Side-chain substitutions in an antibody Fv against a YheE family protein

The target is a YheE family protein from Bacillales: MFENFEIKPLFEDQVHERHQFELNFQGDTYQGVFHDGEINWFHPQPHKELEEEELQAVETEVHKLMGNHLEQ

The starting binder is an antibody Fv: VH: QVQLVQSGAEVKKPGASVKVSCKASGYTFTKAWMHWVRQAPGQGLEWMGYIDHDGRNTNYHQNFKDRVTMTRDTSISTAYMELSRLRSDDTAVYYCARLGIFDEDTNGKNPWGQGTTVTVSS VL: DIVMSQSPSSLSASVGDRVTITCKSSQSLRYGDNSDIFLAWYQQKPGKSPKLLIHWASERASGVPDRFSGSGSGTDFTLTISSLQPEDFATYYCQQSYDSPTFGQGTKLEIK

The predicted pose of the binder on its target:
Amino acid sequence: MFENFEIKPLFEDQVHERHQFELNFQGDTYQGVFHDGEINWFHPQPHKELEEEELQAVETEVHKLMGNHLEQ
Amino acid sequence: QVQLVQSGAEVKKPGASVKVSCKASGYTFTKAWMHWVRQAPGQGLEWMGYIDHDGRNTNYHQNFKDRVTMTRDTSISTAYMELSRLRSDDTAVYYCARLGIFDEDTNGKNPWGQGTTVTVSS
Amino acid sequence: DIVMSQSPSSLSASVGDRVTITCKSSQSLRYGDNSDIFLAWYQQKPGKSPKLLIHWASERASGVPDRFSGSGSGTDFTLTISSLQPEDFATYYCQQSYDSPTFGQGTKLEIK
């Protein structure tokens, strides 16, 4: 389903347990924060560029990858 | 200590281009997106765009998309913003800024450069 | 673009006063049910670059005195200075990063 999908952790606020990450998806770059098991996107917003099915699949993979990153 | 140090003031004529530099120190340059914001005399702040941490992706506000180019040189931890086809209403102070959320290296301060005054006049 | 409307545009106050500045966005800055809001407040003194005061709508940046506080969610946000000091003369801006970053038009605070 996904081609050209890459998530890079960038910065962390260990005090508030917020984790900034970058998503490269199909030639576009998105940025967000993972906090309390939830994703919060900031500009550019994926929901404005992606269809609902794509967005749900992207967010599922972000949860998976960020969950694995935090367990390390 | 995180710092963004910009190049000096510029005086340009209409139709020319200006290239402003922004040198970063005190944090990992390859992990930070760099934003550019300008402020015309007596006016508010206007976001121009960003370049991502490895320079592969840029995102420009529609008002500047056809005239701005943002680049970076990781070997000297420096970001650049070039604005072409200058006109008098481009007279402003241009800032590089980290409009990110935080990192431990910045202590949550989101540093801004000191600003570069660009004056466009006949 | 998301329009950030600040109120008031300017005000004058005395040292020790409580000052409140508001910022309204033209659309919600909340993604889903998240409690995290990409809303920041900046202080800018004449001739200087902006300085971050508040991020995440309500969290003070490092080194910012506790007389500064932020609140709000969704579309309505406030910056409060609980006891105004002489060094607080400045222009204040709110800024959102939910979409293409935009700033409020600024609130110029003058000390009597």

All structures and outcomes here are predictions from a structural model, plausible but untested by experiment. Binder residues carry the prefix H: (heavy chain) or L: (light chain), target residues have no prefix, and numbering is sequential along each chain.

The site consists mainly of target strands and adjoining loops. The light chain covers Val33, His35 and the stretch from Ile39 to Gln45, with salt bridges to Arg18 and Lys48. The heavy chain meets Glu22, Thr29 and Gln31, and both chains converge on Phe42 and His43. Each candidate is made from and compared with the baseline, the best design so far.

1. L:Asp36Pro/L:Phe38Pro, both in CDR-L1, ranks far worse than the starting design. L:Asp36 forms a salt bridge with Arg18 and hydrogen bonds to His35 and, through its backbone, Asn40. L:Phe38 lies against Val33, Asn40, Trp41 and Phe42. The candidate cannot be placed reliably, but the prolines remove both charge and aromatic ring and probably distort the loop.

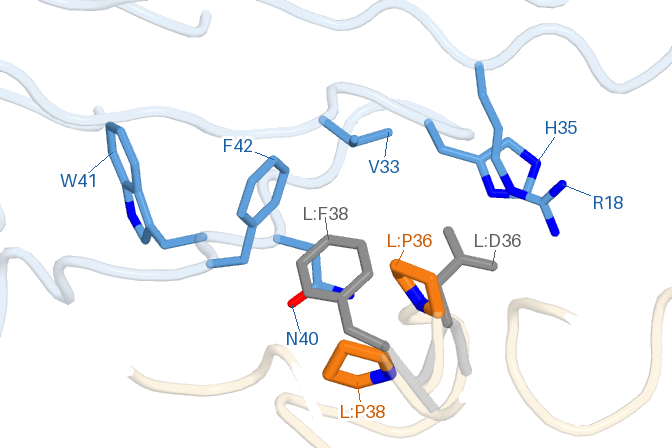
L:Asp36Pro/L:Phe38Pro laid onto the baseline pose, with old side chains gray, new ones orange and target residues, including Arg18, Val33 and Phe42, blue. Here and below, any dashes link polar atoms that lie close in one sampled model; the text follows the consensus of the predictions, so the two can differ.

2. With L:Phe38Met/L:Tyr98Ala, computed binding goes down. In the baseline, L:Tyr98 of CDR-L3 rests against Gln45 and hydrogen bonds to His47. The new pose is uncertain, but flexible methionine and small alanine are plausibly poor replacements for two broad rings.

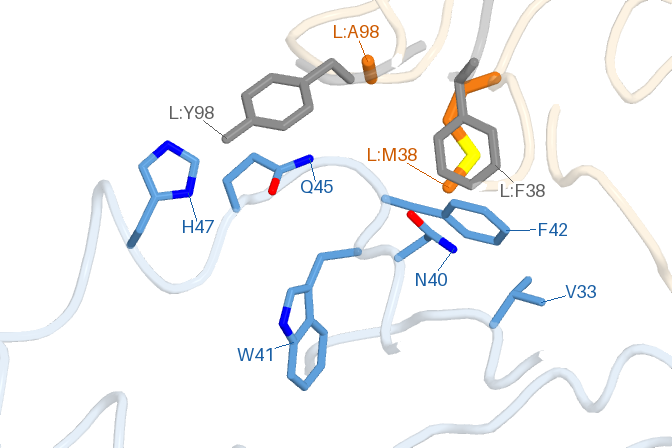
L:Phe38Met/L:Tyr98Ala with Val33, Phe42, Gln45 and His47.

3. L:Asp36Glu/L:Tyr98Arg is expected to be a weaker binder. Glutamate keeps the charge that pairs with Arg18 but lengthens the side chain, while arginine replaces the ring beside Gln45 with a positive group. Without a dependable pose, either could be responsible.

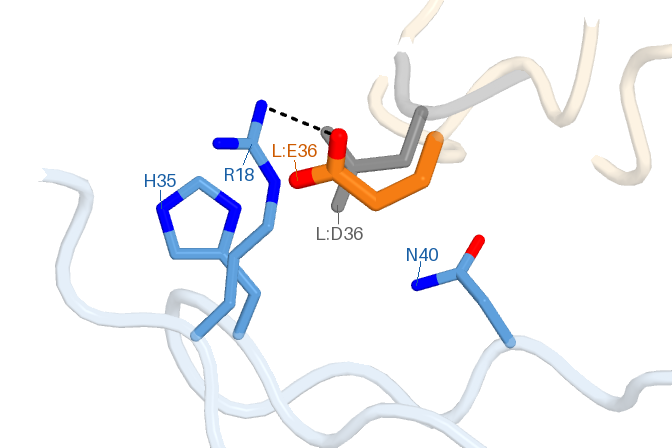
L:Asp36Glu with Arg18, His35 and Asn40.

4. H:Asp103Tyr/L:Ser100Gly, in CDR-H3 and CDR-L3, ranks better and becomes the baseline. H:Asp103 only grazes Phe11, and the tyrosine finds no lasting partner. Glycine gives up the serine's hydrogen bond to His43. Nearby, L:Asp99 gains contact with Gln45, but the contacts do not clearly explain the improvement.

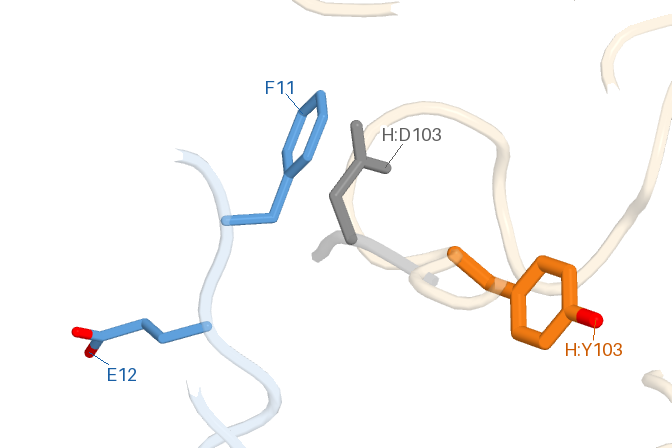
H:Asp103Tyr with Phe11 and Glu12.

5. H:Glu104Asp/L:Gly100Asp reduces predicted binding. The shortened CDR-H3 acid brushes Phe11 instead of Glu12, and L:Asp100 remains at the fringe of His43. L:Asp99 loses its contact with Gln45, perhaps because an adjacent negative charge unsettles the loop.

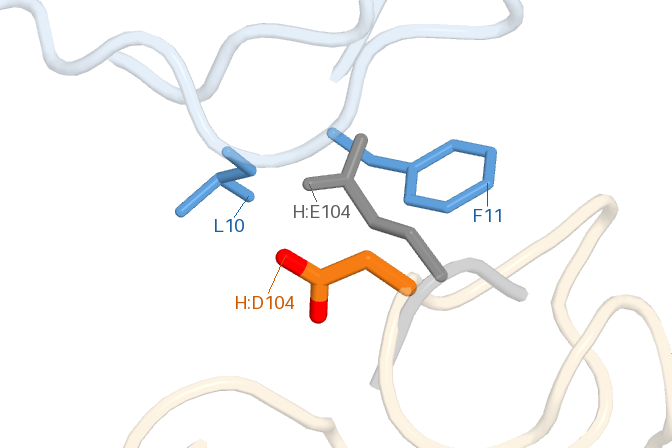
H:Glu104Asp with Leu10 and Phe11, the old binder laid onto the new pose.

6. L:Tyr31His/L:Gly100Pro ranks worse. In CDR-L1, L:Tyr31 lies against Trp41 and hydrogen bonds to Glu59 on a target helix. Histidine keeps the Trp41 contact but bonds to that residue's backbone and to Gln45 instead. Proline settles against His43, which H:Tyr50 no longer touches. The new contacts apparently do not repay those lost.

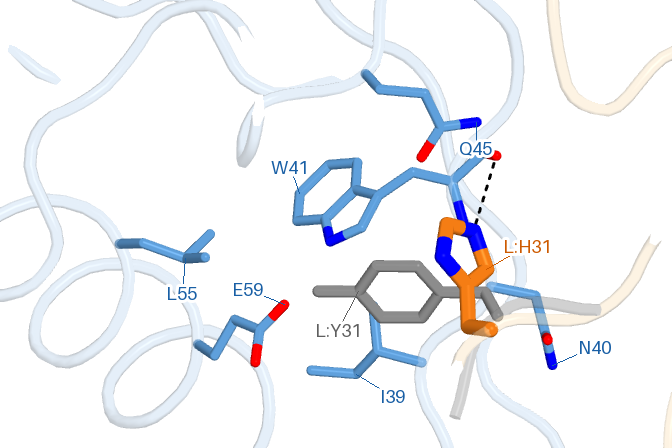
L:Tyr31His with Asn40, Trp41, Gln45 and Glu59.

7. H:Lys31Leu/H:Glu104Tyr is predicted to be damaging. The CDR-H1 lysine leans on Phe11, whereas leucine has no steady partner, and the tyrosine only skims Gln20. H:Trp33 and H:Tyr50 also lose packing. Added hydrophobic surface probably offers little unless the target buries it.

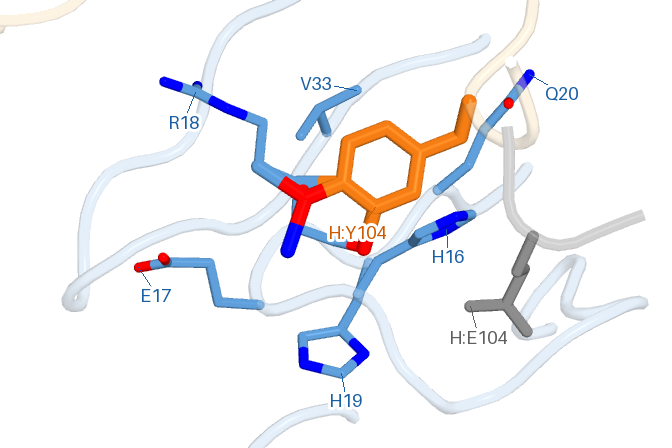
H:Glu104Tyr with Arg18, His19 and Gln20, the old binder laid onto the new pose.

8. For L:Tyr31Phe/L:Glu59Asp, computed binding goes down sharply. The shorter CDR-L2 acid retains its salt bridge with Arg18. Phenylalanine, lacking a hydroxyl, loses the hydrogen bond to the target's Glu59 and shifts from Trp41 to His47. This points to the tyrosine as the larger loss, although the pair does not isolate it.

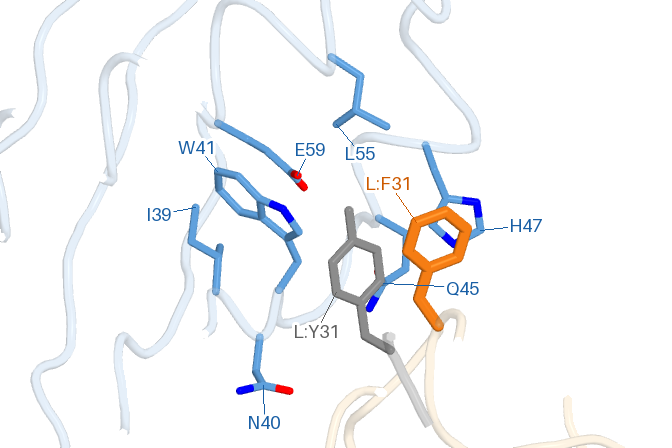
L:Tyr31Phe with the target's Trp41, His47 and Glu59.

9. H:Asp52Thr, in CDR-H2, improves predicted binding and is carried forward. Aspartate scarcely reaches Thr29, whereas threonine sits against it, and H:Asn57 gains hydrogen bonds to the backbone of Gly27 and Thr29. A small, neutral, branched side chain seems to seat this loop more closely on the target.

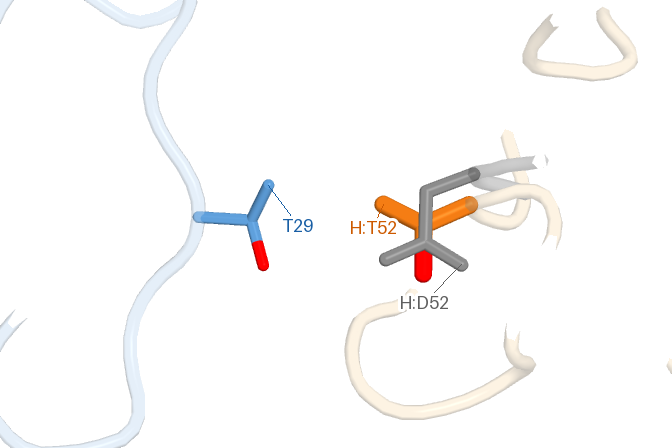
H:Asp52Thr with Thr29.

10. H:Phe102Arg/L:Trp56Glu is expected to be a much weaker binder. In the baseline, the CDR-H3 phenylalanine touches a patch including Phe11, Arg18, Gln20 and Val33, and the CDR-L2 tryptophan also covers Arg18 and Val33. No trustworthy pose emerges, but charged side chains are unlikely to reproduce this aromatic packing.

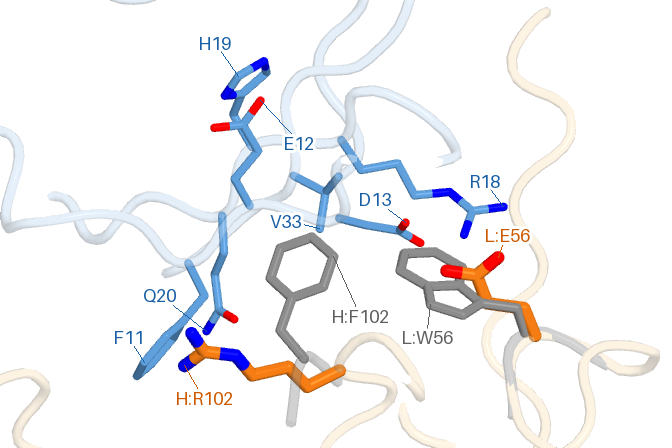
H:Phe102Arg/L:Trp56Glu laid onto the baseline pose, with Phe11, Arg18, Gln20 and Val33.

11. H:Tyr50Gly/H:Asn57Arg, both in CDR-H2, ranks far worse. Glycine has nothing to replace the ring against His43. Arginine forms a salt bridge with Asp28 but forfeits the asparagine's hydrogen bonds to Gly27 and Thr29. The charge pair appears to be poor compensation for these close-fitting contacts.

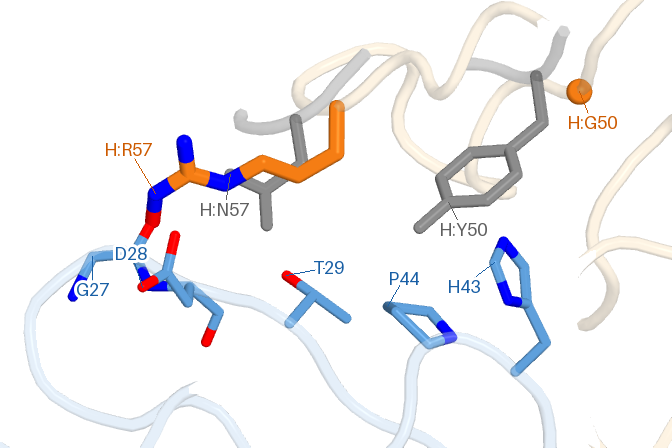
H:Tyr50Gly/H:Asn57Arg with Gly27, Asp28, Thr29, His43 and Pro44.

12. With L:Asp36Ile/L:Gly100Ser, computed binding goes up, giving a new baseline. Isoleucine exchanges the aspartate's salt bridge and hydrogen bonds for packing against Val33, His35 and Asn40. The restored serine, like the glycine, hardly meets His43. A nonpolar fit to the target strands is therefore the likelier explanation, though neither substitution is tested alone.

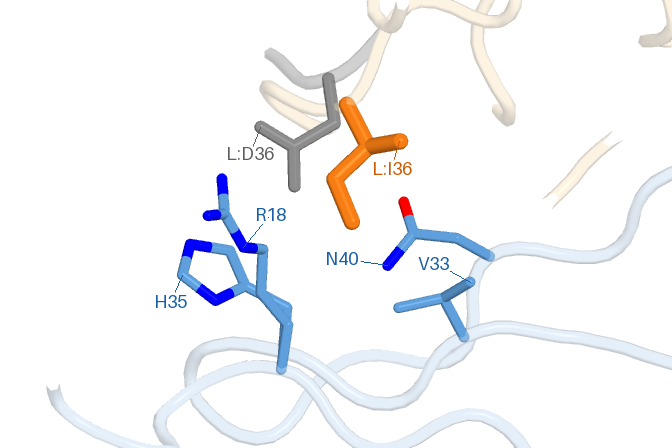
L:Asp36Ile with Arg18, Val33, His35 and Asn40.

13. L:Tyr31Lys is predicted to be severely damaging. The tyrosine lies against Asn40 and Trp41 and hydrogen bonds to Glu59. Lysine could in principle pair with that acid, yet it holds no steady contact. This single substitution suggests that the position needs a rigid ring presenting a hydrogen-bond donor at the proper distance.

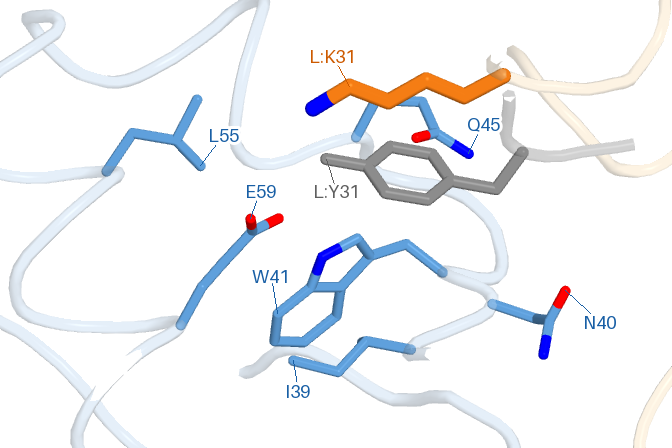
L:Tyr31Lys with Asn40, Trp41 and Glu59.

14. H:Arg56His/L:Ser97Thr leaves predicted binding essentially unchanged, and the baseline stays. Histidine drops the CDR-H2 salt bridge to Glu3, which suggests that this pairing contributes little. In CDR-L3, threonine keeps the serine's backbone-to-backbone hydrogen bond with His43, an interaction that does not directly involve the side chain.

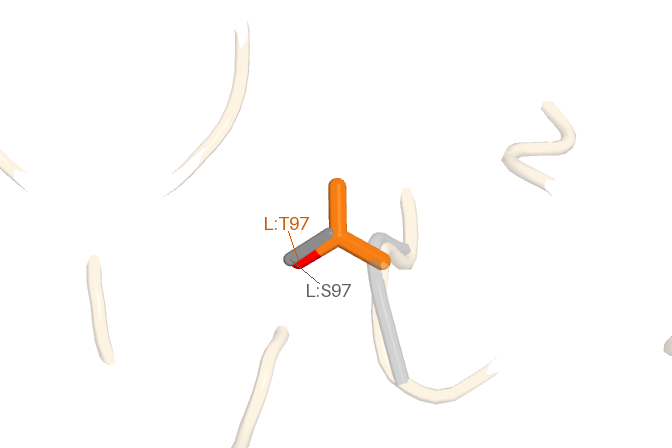
L:Ser97Thr, with no target residue close enough to be drawn.

15. H:Tyr50Asn is predicted to be tolerated, ranking about level with the baseline, and is not kept. The ring's packing against His43 and Pro44 gives way to a hydrogen bond with His43, which H:Asn59 now touches too. A polar contact can apparently stand in for the ring here.

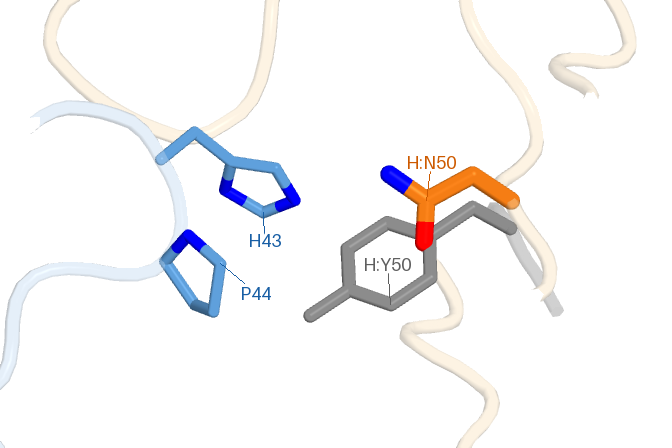
H:Tyr50Asn with His43 and Pro44.

16. H:Trp33Asn/H:Tyr103Phe greatly reduces predicted binding. In CDR-H1, H:Trp33 hydrogen bonds to Glu22 and spans Thr29, Gln31 and Pro44, whereas H:Tyr103 only brushes Phe11 and Gln20. The candidate's pose is unresolved, but losing the large indole is the more probable cause.

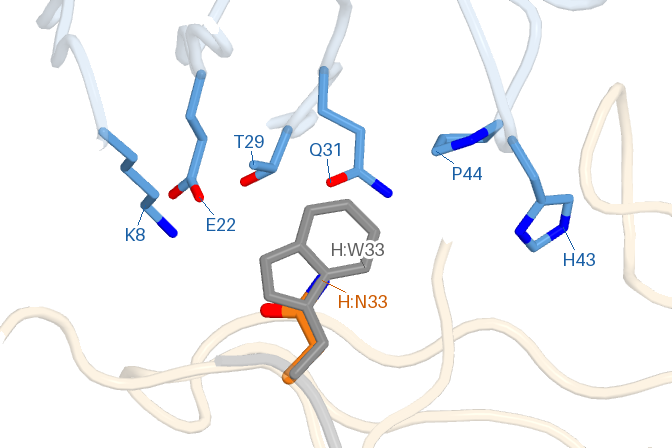
H:Trp33Asn laid onto the baseline pose, with Glu22, Thr29, Gln31 and Pro44.

17. H:Trp33Tyr/L:Ser97Trp ranks far worse. Tyrosine may not match the indole's reach from Glu22 to Pro44, and a bulky tryptophan may crowd the CDR-L3 backbone where it bonds to His43. With no reliable placement, both explanations remain conjecture.

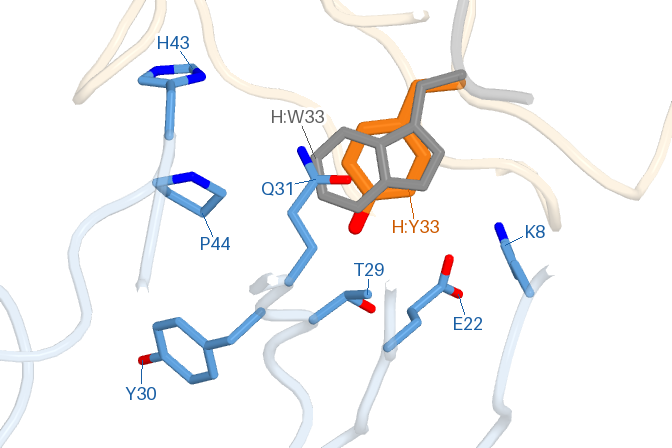
H:Trp33Tyr laid onto the baseline pose, with Glu22, Thr29, Gln31 and Pro44.

Candidate 12 is the best design overall and ranks far better than the start, with a confidently modelled interface. It carries H:Asp52Thr/H:Asp103Tyr/L:Asp36Ile, with L:Ser100 back as it began.

Its sequence is: VH: QVQLVQSGAEVKKPGASVKVSCKASGYTFTKAWMHWVRQAPGQGLEWMGYITHDGRNTNYHQNFKDRVTMTRDTSISTAYMELSRLRSDDTAVYYCARLGIFYEDTNGKNPWGQGTTVTVSS VL: DIVMSQSPSSLSASVGDRVTITCKSSQSLRYGDNSIIFLAWYQQKPGKSPKLLIHWASERASGVPDRFSGSGSGTDFTLTISSLQPEDFATYYCQQSYDSPTFGQGTKLEIK

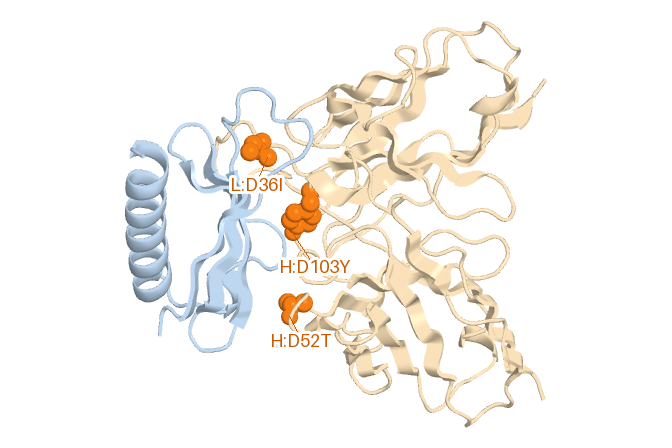
The final complex, with the target pale blue, the binder pale orange and side chains that differ from the start as orange spheres.

Against this target, the predictions favor aromatic packing supported by well-placed hydrogen bonds. The clearest case is L:Tyr31, with its ring on Trp41 and its hydroxyl reaching Glu59. Paired substitutions also argue for keeping H:Trp33 across Glu22 and Thr29, L:Phe38 against Val33 and Phe42, and the rings of L:Trp56, L:Tyr98 and H:Phe102.

Along the target strands, the predictions prefer neutral, branched side chains to aspartate, as with H:Thr52 at Thr29 and probably L:Ile36 at Val33 and His35. They also favor H:Asn57 for its bonds to the target backbone, a small residue at L:97, and either a ring or a hydrogen-bonding amide at H:50 beside His43. They disfavor prolines in the contacting part of CDR-L1, charged replacements for interface rings, and sacrificing close contacts for a salt bridge.